# Reading a Charged and Greasy Patch: An Antibody Fv Against TsaA

## The problem at this site

Our target was TsaA, the bacterial enzyme that adds a methyl group to a modified adenosine, position 37, in threonine tRNA. The patch we cared about poses an awkward chemical problem. Positive side chains, R32 and K102, sit close to negative ones, D50, E52 and D105, and between them lie greasy or aromatic surfaces: V30, M104, V107 and Y112. A binder has to answer charge with opposite charge and still cover the nonpolar ground.

Structures and outcomes alike were computed here, not measured at the bench, so please hear every statement about binding as a prediction.

The target chain, numbered from its first residue: MEHKSIILDPIGYIESEYKDRKSTPYQGYVNRDGVARIVMRPEYAEGISDLEAGMKITVIFNFHHSKGYKLITPSRMSDRPVGVFSTRSPDRPNSLGVTVVKIMDIVDNIIYISNADMMDGTPVVDIKPYMSECGGD

The starting antibody Fv, heavy chain then light chain, each numbered straight through from its own first residue: VH: QVQLQQSGSEMARPGASVKLPCKASGDIDDSFKVHWVKQRHGHGPEWIGNINFILGLVNYAEKFKNKVTLTVDRSSRTVYMHLSRLTSEDSAVYYCTRYVYEIGFEYWGQGTSLTVSS VL: DILMTQTPLSLPVSLGDQASISCRSSQNLVKSNGNTNLEWYLQRPGQSPKLLIYKVSNRLSGVPDRFSGSGSGTDFTLKISRVEAEDLGIYYCFQKRRNSFTFGGGTKLEIK

This is the structural model for those sequences.
């Protein structure tokens, strides 16, 4: 039996205020690393209604500039090549990335996040609450 | 932890404006908000609004949005609540407080007593 | 707006009594994740409110175990199993949603 391809539609996009601030050297805020926004598409905005500042979320996104994949890739941790699924390389099948960010604030359909390392324009395909499991007995 | 310092008392005339400070000390994270609460003598507390300390984004209760403006001066680590067109109904104790995520209002300023009288 | 109604307004007790304070919301407070941001505060004269109970039933560190919170949906209760002098004051319930923050009107716990 043949497995069908799947189609993922973005639910929102990354915007970085950081780049716009750098274009005006006389502004009071010159460099604030890691601040970005997730701009939700309007049809999905109701889905963030229970998110709030202080919360951590897992963001699933597309490396939209990646143009293919290598199943074996160089490792930064050793001189030996490694399988791509033991790496975070953007050049992987389906080119999905996963990161955990902290919500600074939410206004309308915009989630302000800290410690973001995603490029401006990055498509977001899903958001999940981050649940750090506590040790159980 | 976070400490919130307020002025003790303020006096004002009807029709005037006043600017109440709340100075934050201690560790401030990226989601830190200062909340303001009004309490008239003999009444329960009323939530006024909040301001994100880093982003400057504000949220107001509907009944206060035409009375109150919240601002932040990051260089002095101070949030200001601006009250306009004062009346005797504005006489109250005003608290600034921090809501700790998943817990509650754990840290409170000592409150500023505002008296509006002729 | 979510209204929070407390009963009774005044609760006279003797030291050592059990006390029970009710709080009702105008709307169900259970969030989609199953959590409820319902809190209890004690305010003594001349002091700011102090947090006692969060998420309906969790005591803040340092709060004696004679305080217990319970309830769900729209109906919530704070109980004090053996009232002590330091427990006297005004108790407020509180609810929080992202854009809604509401205190109850208060219940004064006082000596008969």
């Amino acid at each position: 039996m043949e497995h069908k391809s799947i189609i993922l539609d973005p639910i929102g996009y990354i915007e970085s205020e950081y780049k716009d601030r750098k274009s005006t050297p006389y502004q009071g805020y010159v460099n604030r690393d890691g601040v970005a926004r997730i701009v939700m598409r309007p049809e999905y905005a109701e889905g963030i209604s229970d998110l709030e500042a202080g919360m951590k979320i897992t963001v699933i996104f597309n490396f939209h500039h990646s143009k293919g994949y290598k199943l074996i890739t160089p490792s930064r941790m050793s001189d030996r090549p490694v399988g791509v699924f033991s790496t975070r390389s953007p050049d992987r099948p389906n080119s999905l990335g996963v990161t955990v960010v902290k919500i600074m604030d939410i206004v309308d359909n915009i989630i302000y996040i800290s410690n973001a390392d995603m490029m401006d324009g990055t498509p977001v395909v899903d958001i999940k609450p981050y649940m750090s499991e506590c040790g159980g007995d | 932890q976070v400490q919130l310092q307020q002025s003790g008392s303020e006096m004002a005339r009807p029709g005037a404006s006043v600017k109440l400070p709340c100075k934050a000390s201690g560790d401030i994270d990226d989601s830190f908000k200062v909340h303001w609460v009004k309490q008239r003598h003999g009444h329960g507390p009323e939530w006024i609004g909040n301001i994100n300390f880093i982003l400057g984004l504000v949220n107001y209760a509907e009944k206060f949005k035409n009375k109150v403006t919240l601002t932040v001066d990051r260089s002095s680590r101070t949030v200001y609540m601006h009250l306009s067109r004062l009346t005797s109904e504005d006489s109250a104790v005003y608290y600034c407080t921090r809501y700790v995520y998943e817990i509650g209002f754990e840290y409170w300023g000592q409150g500023t007593s505002l008296t509006v009288s002729s | 707006d979510i209204l929070m109604t407390q009963t009774p307004l005044s609760l006279p007790v003797s030291l050592g009594d059990q006390a029970s304070i009710s709080c009702r919301s105008s709307q169900n407070l259970v969030k989609s994740n199953g959590n409820t941001n319902l809190e209890w505060y004690l305010q003594r004269p001349g002091q700011s409110p102090k947090l006692l109970i969060y998420k309906v039933s969790n005591r803040l560190s340092g709060v004696p175990d004679r305080f217990s919170g319970s309830g769900s949906g729209t109906d919530f209760t704070l109980k004090i199993s053996r009232v002590e002098a330091e427990d006297l004051g005004i108790y407020y319930c509180f609810q929080k949603r992202r854009n809604s923050f509401t205190f109850g009107g208060g219940t004064k716990l006082e000596i008969k």

In the starting model, the heavy chain did much of the work. In CDR-H1, D29 paired with target K102 and K33 with target D105, while D30 and S31 lay against M104. In CDR-H2, N52 hydrogen-bonded to the backbone of M104, I54 and L55 covered M104, and L57 touched D105 and Y112. In CDR-H3, Y101 rested on E52, G54 and M55. The light chain contributed K31 and K96, both paired with target E52, along with S32, hydrogen-bonded to D50, and R98, bonded to the backbone of I48 and L51.

## CDR-H1 and the tip of CDR-H2, around M104

We began in CDR-H1 with heavy S31K. If this replacement were made, binding of the antibody to the target would probably be severely compromised. The original serine was a small residue resting against target A53 and M104. With lysine there, the model gave no arrangement we could trust, so there were no new contacts to interpret. One plausible reason is charge: the new lysine would arrive in the neighborhood of target K102, also positive. The starting design remained the best design so far.

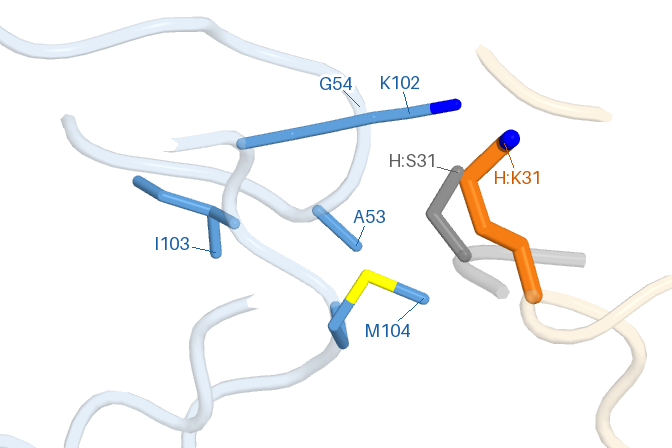
The heavy S31K replacement, old side chain gray and new one orange, with target residues A53, G54, K102, I103 and M104 in blue. These views use one predicted model apiece and draw its polar contacts as dashes; the text follows the consensus of the predictions, so the two can differ.

The next mutant moved to CDR-H2, with heavy I54F. This one likely left complex formation unaffected. Isoleucine had been lying on target M104; phenylalanine, although larger, made only marginal contact with it. Elsewhere, heavy D30 gained a salt bridge with target R32. Perhaps that new pairing offset the weaker contact at M104, but the model cannot separate the two effects. The replacement was not carried forward.

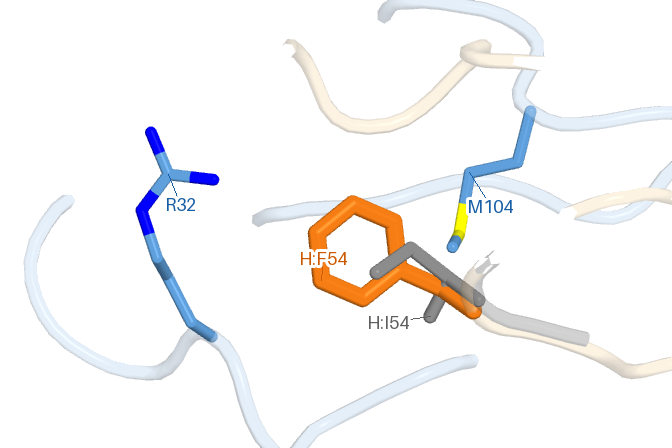
The heavy I54F replacement, with target residues R32 and M104.

Then came heavy D30V, back in CDR-H1. Within the binder, this change was predicted not to alter its affinity for the target. The aspartate had touched M104 and S114 and hydrogen-bonded to S114. Valine gave up that bond but covered target V30, K102, M104 and S114. A fair inference is that added nonpolar contact made up for the lost polar one. We kept the aspartate.

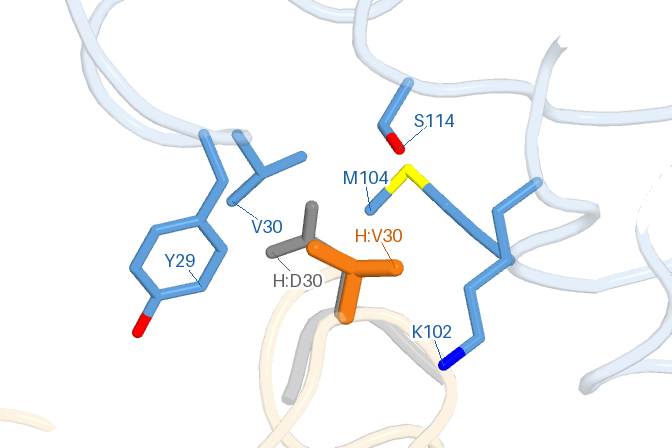
The heavy D30V replacement, with target residues Y29, V30, K102, M104 and S114.

At the same position we tried leucine, heavy D30L. If that replacement were made, binding would probably be compromised, by a plain margin. Leucine also lost the hydrogen bond to S114, and it also reached target V30, M104 and S114. What it lacked, compared with valine, was the contact with K102. That is a small difference, and the contacts do not really explain why the two mutants parted ways. The starting design still stood.

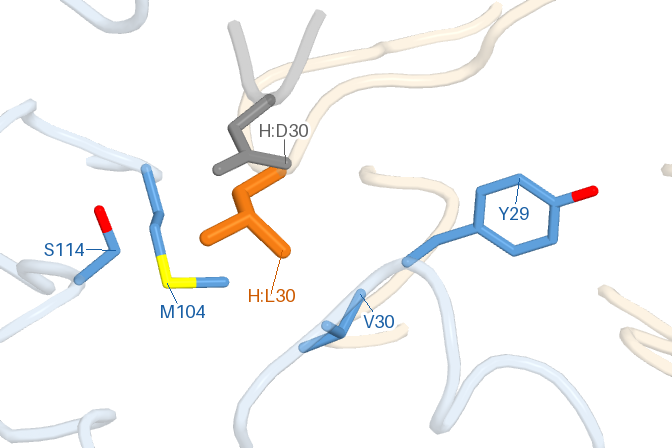
The heavy D30L replacement, with target residues Y29, V30, M104 and S114.

## CDR-H3, CDR-H1 and the light-chain flank

Across the interface, in CDR-H3, the next mutant was heavy Y101K. It likely disfavored complex formation. Tyrosine had covered target E52, G54 and M55; lysine kept G54 and M55 but no longer rested on E52, and it formed no salt bridge there despite its positive charge. Light K31 did pick up a salt bridge with target D50. My reading is that a charged, flexible side chain was a poor substitute for a largely nonpolar one against M55. The tyrosine stayed.

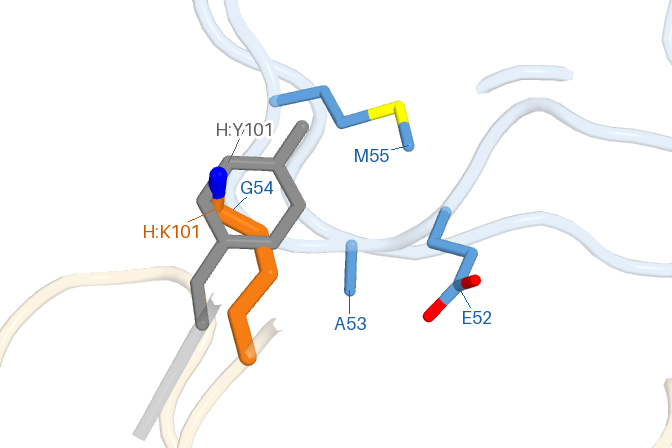
The heavy Y101K replacement, with target residues E52, A53, G54 and M55.

We returned to CDR-H1 with heavy S31F. Within the binder, this change was predicted to decrease its affinity for the target. On contacts alone that may surprise you: phenylalanine touched A53, G54, K102 and M104, where serine had touched only A53 and M104. But the neighboring heavy D29 lost its salt bridge with target K102. The bulky ring may have gained surface at the expense of that charge pairing. The serine was retained.

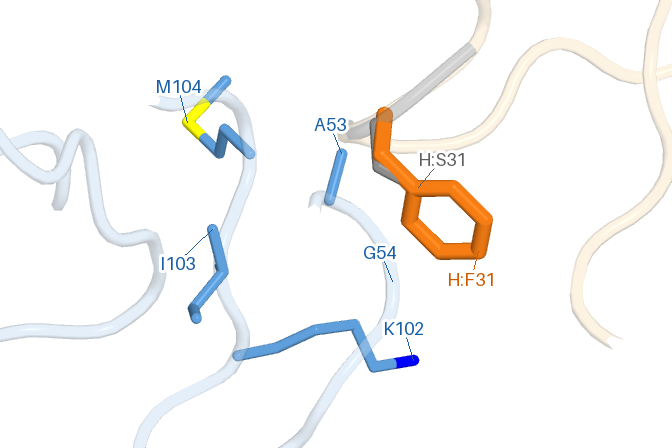
The heavy S31F replacement, with target residues A53, G54, K102, I103 and M104.

The next replacement was in the light chain, at CDR-L2: light L60A. If it were made, binding would probably be untouched. Leucine had no steady contact with the target, and neither did alanine. Trimming a side chain that does not reach the target would be expected to matter little, provided the loop keeps its shape. The best design so far did not change.

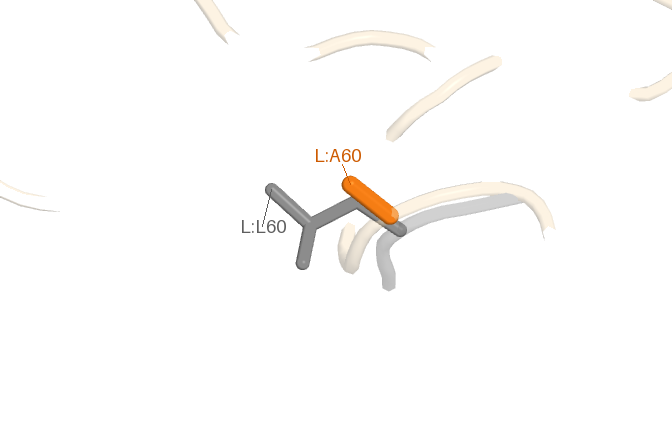
The light L60A replacement, with the old binder laid onto the new pose; no target residue is close enough to be drawn.

A third residue was then tried at heavy position 31: S31D. This mutant likely left complex formation unaffected. The aspartate touched A53, G54, K102 and M104 and formed its own salt bridge with target K102, while heavy D29 lost the one it had. In effect, one acidic partner for K102 was exchanged for another, which may be why the prediction barely moved. Serine stayed in place.

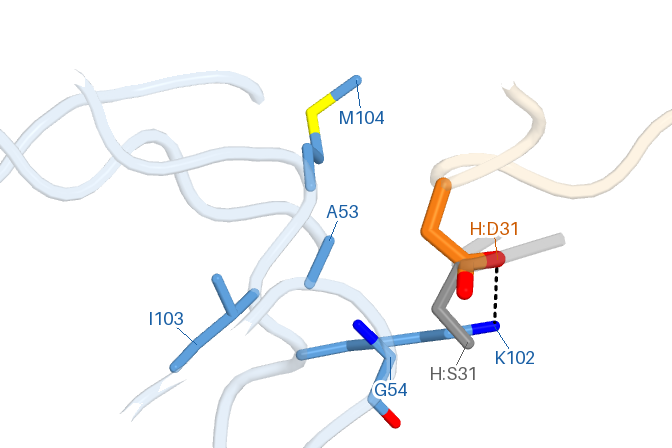
The heavy S31D replacement, with target residues A53, G54, K102, I103 and M104.

## CDR-H2 beside R32, V107 and Y112

Now to the far side of CDR-H2, and heavy L57F. Within the binder, this change was predicted to increase its affinity for the target, by a plain margin. Leucine had touched D105 and Y112. Phenylalanine lay against R32, V107 and Y112, and heavy R74, in the framework, came to rest on target V30. Light R98 lost its bond to the backbone of I48. A broad aromatic ring probably suited this mixed surface better than the smaller leucine. F57 was carried forward, and later mutants were built on it.

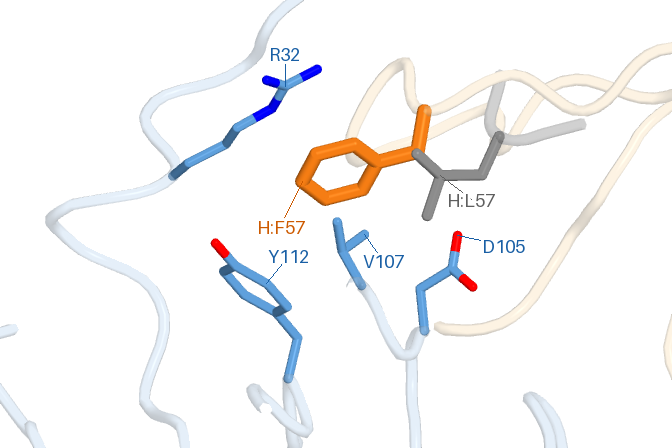
The heavy L57F replacement, with target residues R32, D105, V107 and Y112.

We then asked about charge at the same spot, with heavy F57D. If this replacement were made, binding would probably be severely compromised. The aspartate did form a salt bridge with target R32, but it sat near D105, which is also negative, and lost the contact with Y112. Other bonds went too: heavy N52 to D105, the backbone of heavy L55 to R32, and light K31 to E52. One new charge pair apparently could not pay for repulsion and lost aromatic cover. F57 stayed.

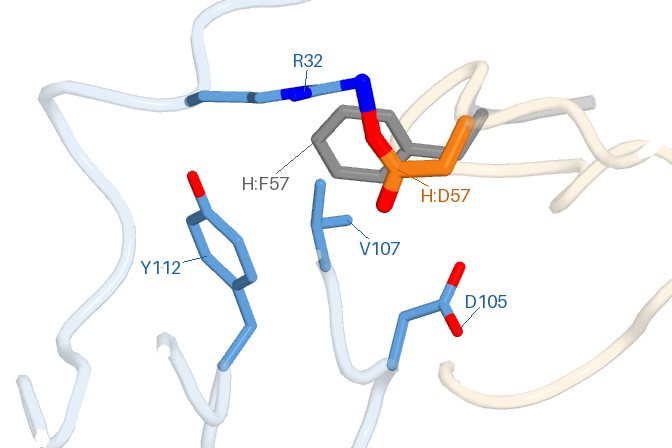
The heavy F57D replacement, with target residues R32, D105, V107 and Y112.

Two residues back was heavy L55G. It likely disfavored complex formation, and strongly. In the best design so far, L55 covered target V35, M104 and Y112, and its backbone hydrogen-bonded to R32. With glycine, the model offered no pose worth trusting. Glycine removes the whole greasy side chain and loosens the loop, and either could be responsible. The leucine remained.

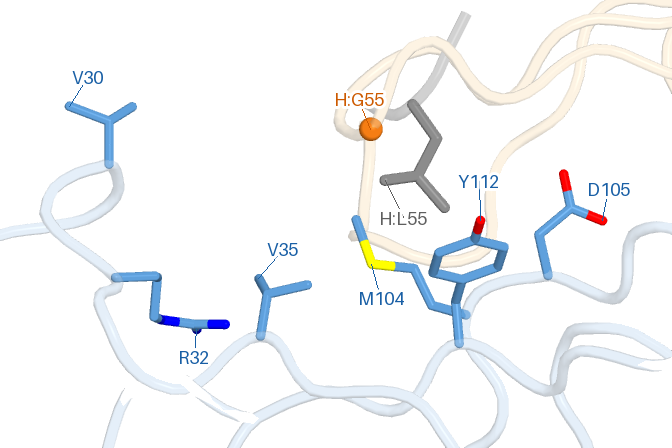
The heavy L55G replacement, with target residues V30, R32, V35, M104, D105 and Y112.

Back at position 57, the next mutant was heavy F57Y, which adds a single hydroxyl to the ring. Within the binder, this change was predicted to decrease its affinity for the target. Tyrosine kept V107 and Y112 and gained a hydrogen bond to Y112, but lost its contact with R32. Nearby, heavy I54 gained Y29 and heavy L55 lost V35. The polar hydroxyl may have been less welcome than the plain ring, even with a bond to show for it. Phenylalanine held its place.

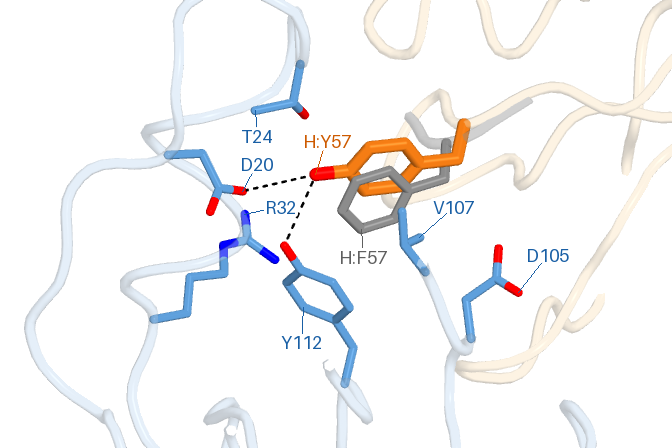
The heavy F57Y replacement, with target residues D20, T24, R32, D105, V107 and Y112.

A second aromatic was tried at the loop tip: heavy I54Y. If this replacement were made, binding would probably be untouched. Isoleucine had rested on V30 and M104; tyrosine kept only M104, and heavy Y101 lost its contact with G54. These small losses had no visible cost in the prediction, and the contacts do not say why. I54 was kept.

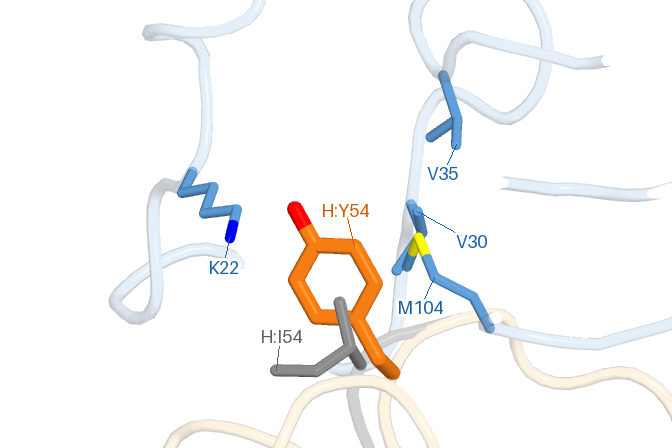
The heavy I54Y replacement, with target residues K22, V30, V35 and M104.

## CDR-H3, CDR-L1 and CDR-H2 on the updated design

In CDR-H3 we revisited position 101 with heavy Y101L. This replacement likely favored complex formation, again by a plain margin. The contact list was identical before and after: E52, G54 and M55. So the contacts alone do not explain the gain. A compact, wholly nonpolar side chain may simply suit M55 better. L101 was carried forward alongside F57.

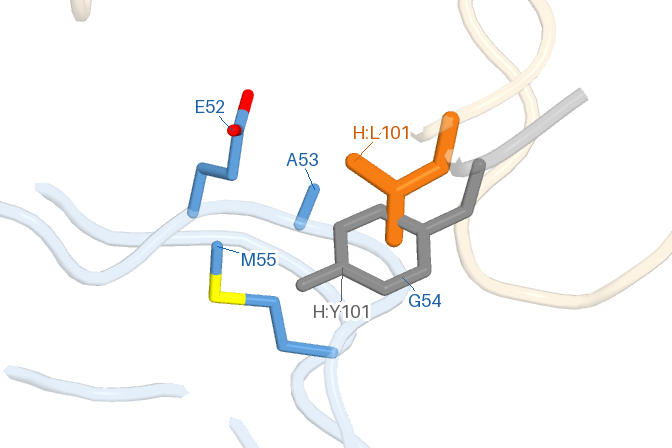
The heavy Y101L replacement, with target residues E52, A53, G54 and M55.

Next, in CDR-L1, came light S32N. Within the binder, this change was predicted not to alter its affinity for the target. Serine had hydrogen-bonded to target D50; asparagine, slightly larger but still polar, made no steady contact. That bond therefore seems to have contributed little, at least in this model. We left the serine alone.

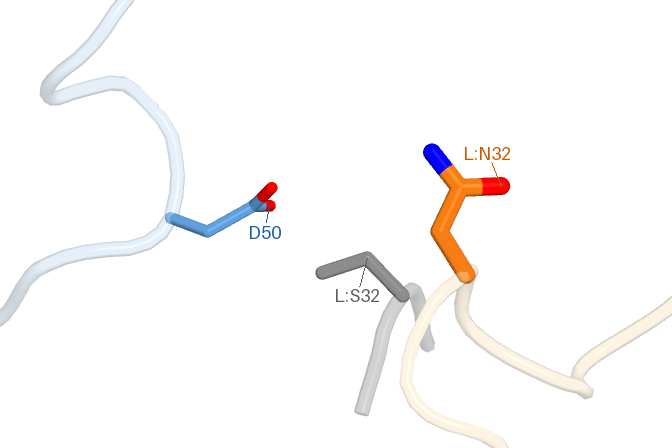
The light S32N replacement, with target residue D50.

Finally, heavy L55E. If this replacement were made, binding would probably be severely compromised. Leucine had been covering M104 and Y112, with its backbone bonded to R32. With glutamate, no reliable pose emerged. Placing a negative charge where a greasy side chain had met M104 is a likely cause. The best design so far was unchanged.

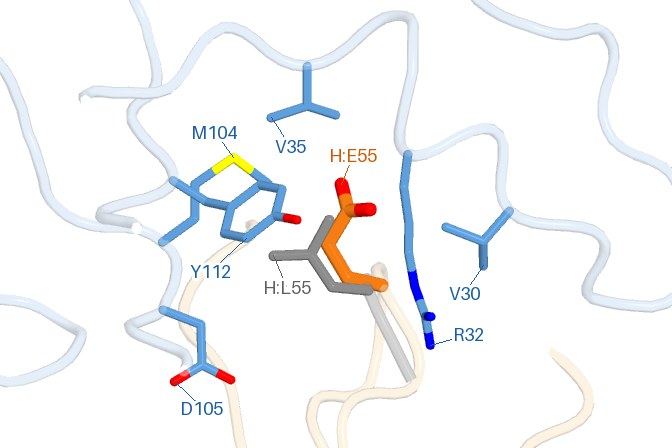
The heavy L55E replacement, with the mutant laid onto the earlier design's pose and target residues V30, R32, V35, M104, D105 and Y112.

## What this target wants from a binder

The overall best design was therefore the starting antibody with heavy L57F/Y101L. It was predicted to bind better than the start, with moderate confidence in the modelled interface.

The final design, heavy chain then light chain: VH: QVQLQQSGSEMARPGASVKLPCKASGDIDDSFKVHWVKQRHGHGPEWIGNINFILGFVNYAEKFKNKVTLTVDRSSRTVYMHLSRLTSEDSAVYYCTRYVLEIGFEYWGQGTSLTVSS VL: DILMTQTPLSLPVSLGDQASISCRSSQNLVKSNGNTNLEWYLQRPGQSPKLLIYKVSNRLSGVPDRFSGSGSGTDFTLKISRVEAEDLGIYYCFQKRRNSFTFGGGTKLEIK

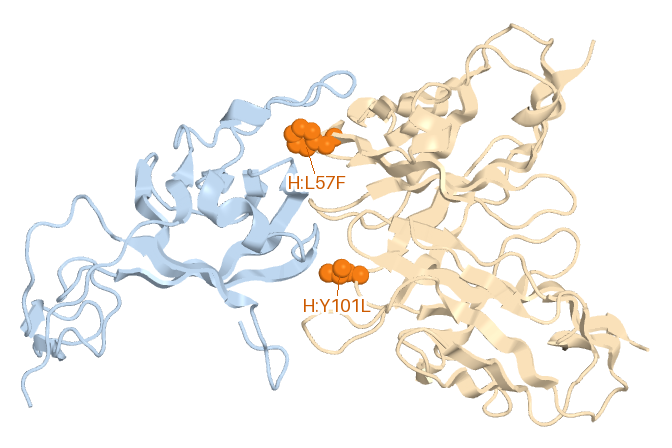
The whole final complex, target pale blue and binder pale orange, with the side chains that differ from the start shown as orange spheres.

The predictions favor a nonpolar center framed by matched charges. Heavy position 55 carries the most weight among those tested: it wants a greasy side chain over M104 and Y112, and both glycine and glutamate fared very badly. Heavy 57 wants a phenylalanine beside R32, V107 and Y112; leucine and tyrosine each ranked below it, and aspartate, near D105, far below. Heavy 101 favors leucine over tyrosine against M55, and lysine is best avoided.

Around K102, keep an acidic partner. Heavy 31 tolerated serine or aspartate, but phenylalanine was unfavorable and lysine much more so. Heavy 30 accepted aspartate or valine, though not leucine, for reasons the contacts leave open. Heavy 54 was forgiving, as were light 32 and light 60 in the single replacement tried at each. The salt bridges from heavy K33 to D105 and from light K96 to E52 look sensible and persist in the final model, but neither residue was varied, so their worth remains an expectation.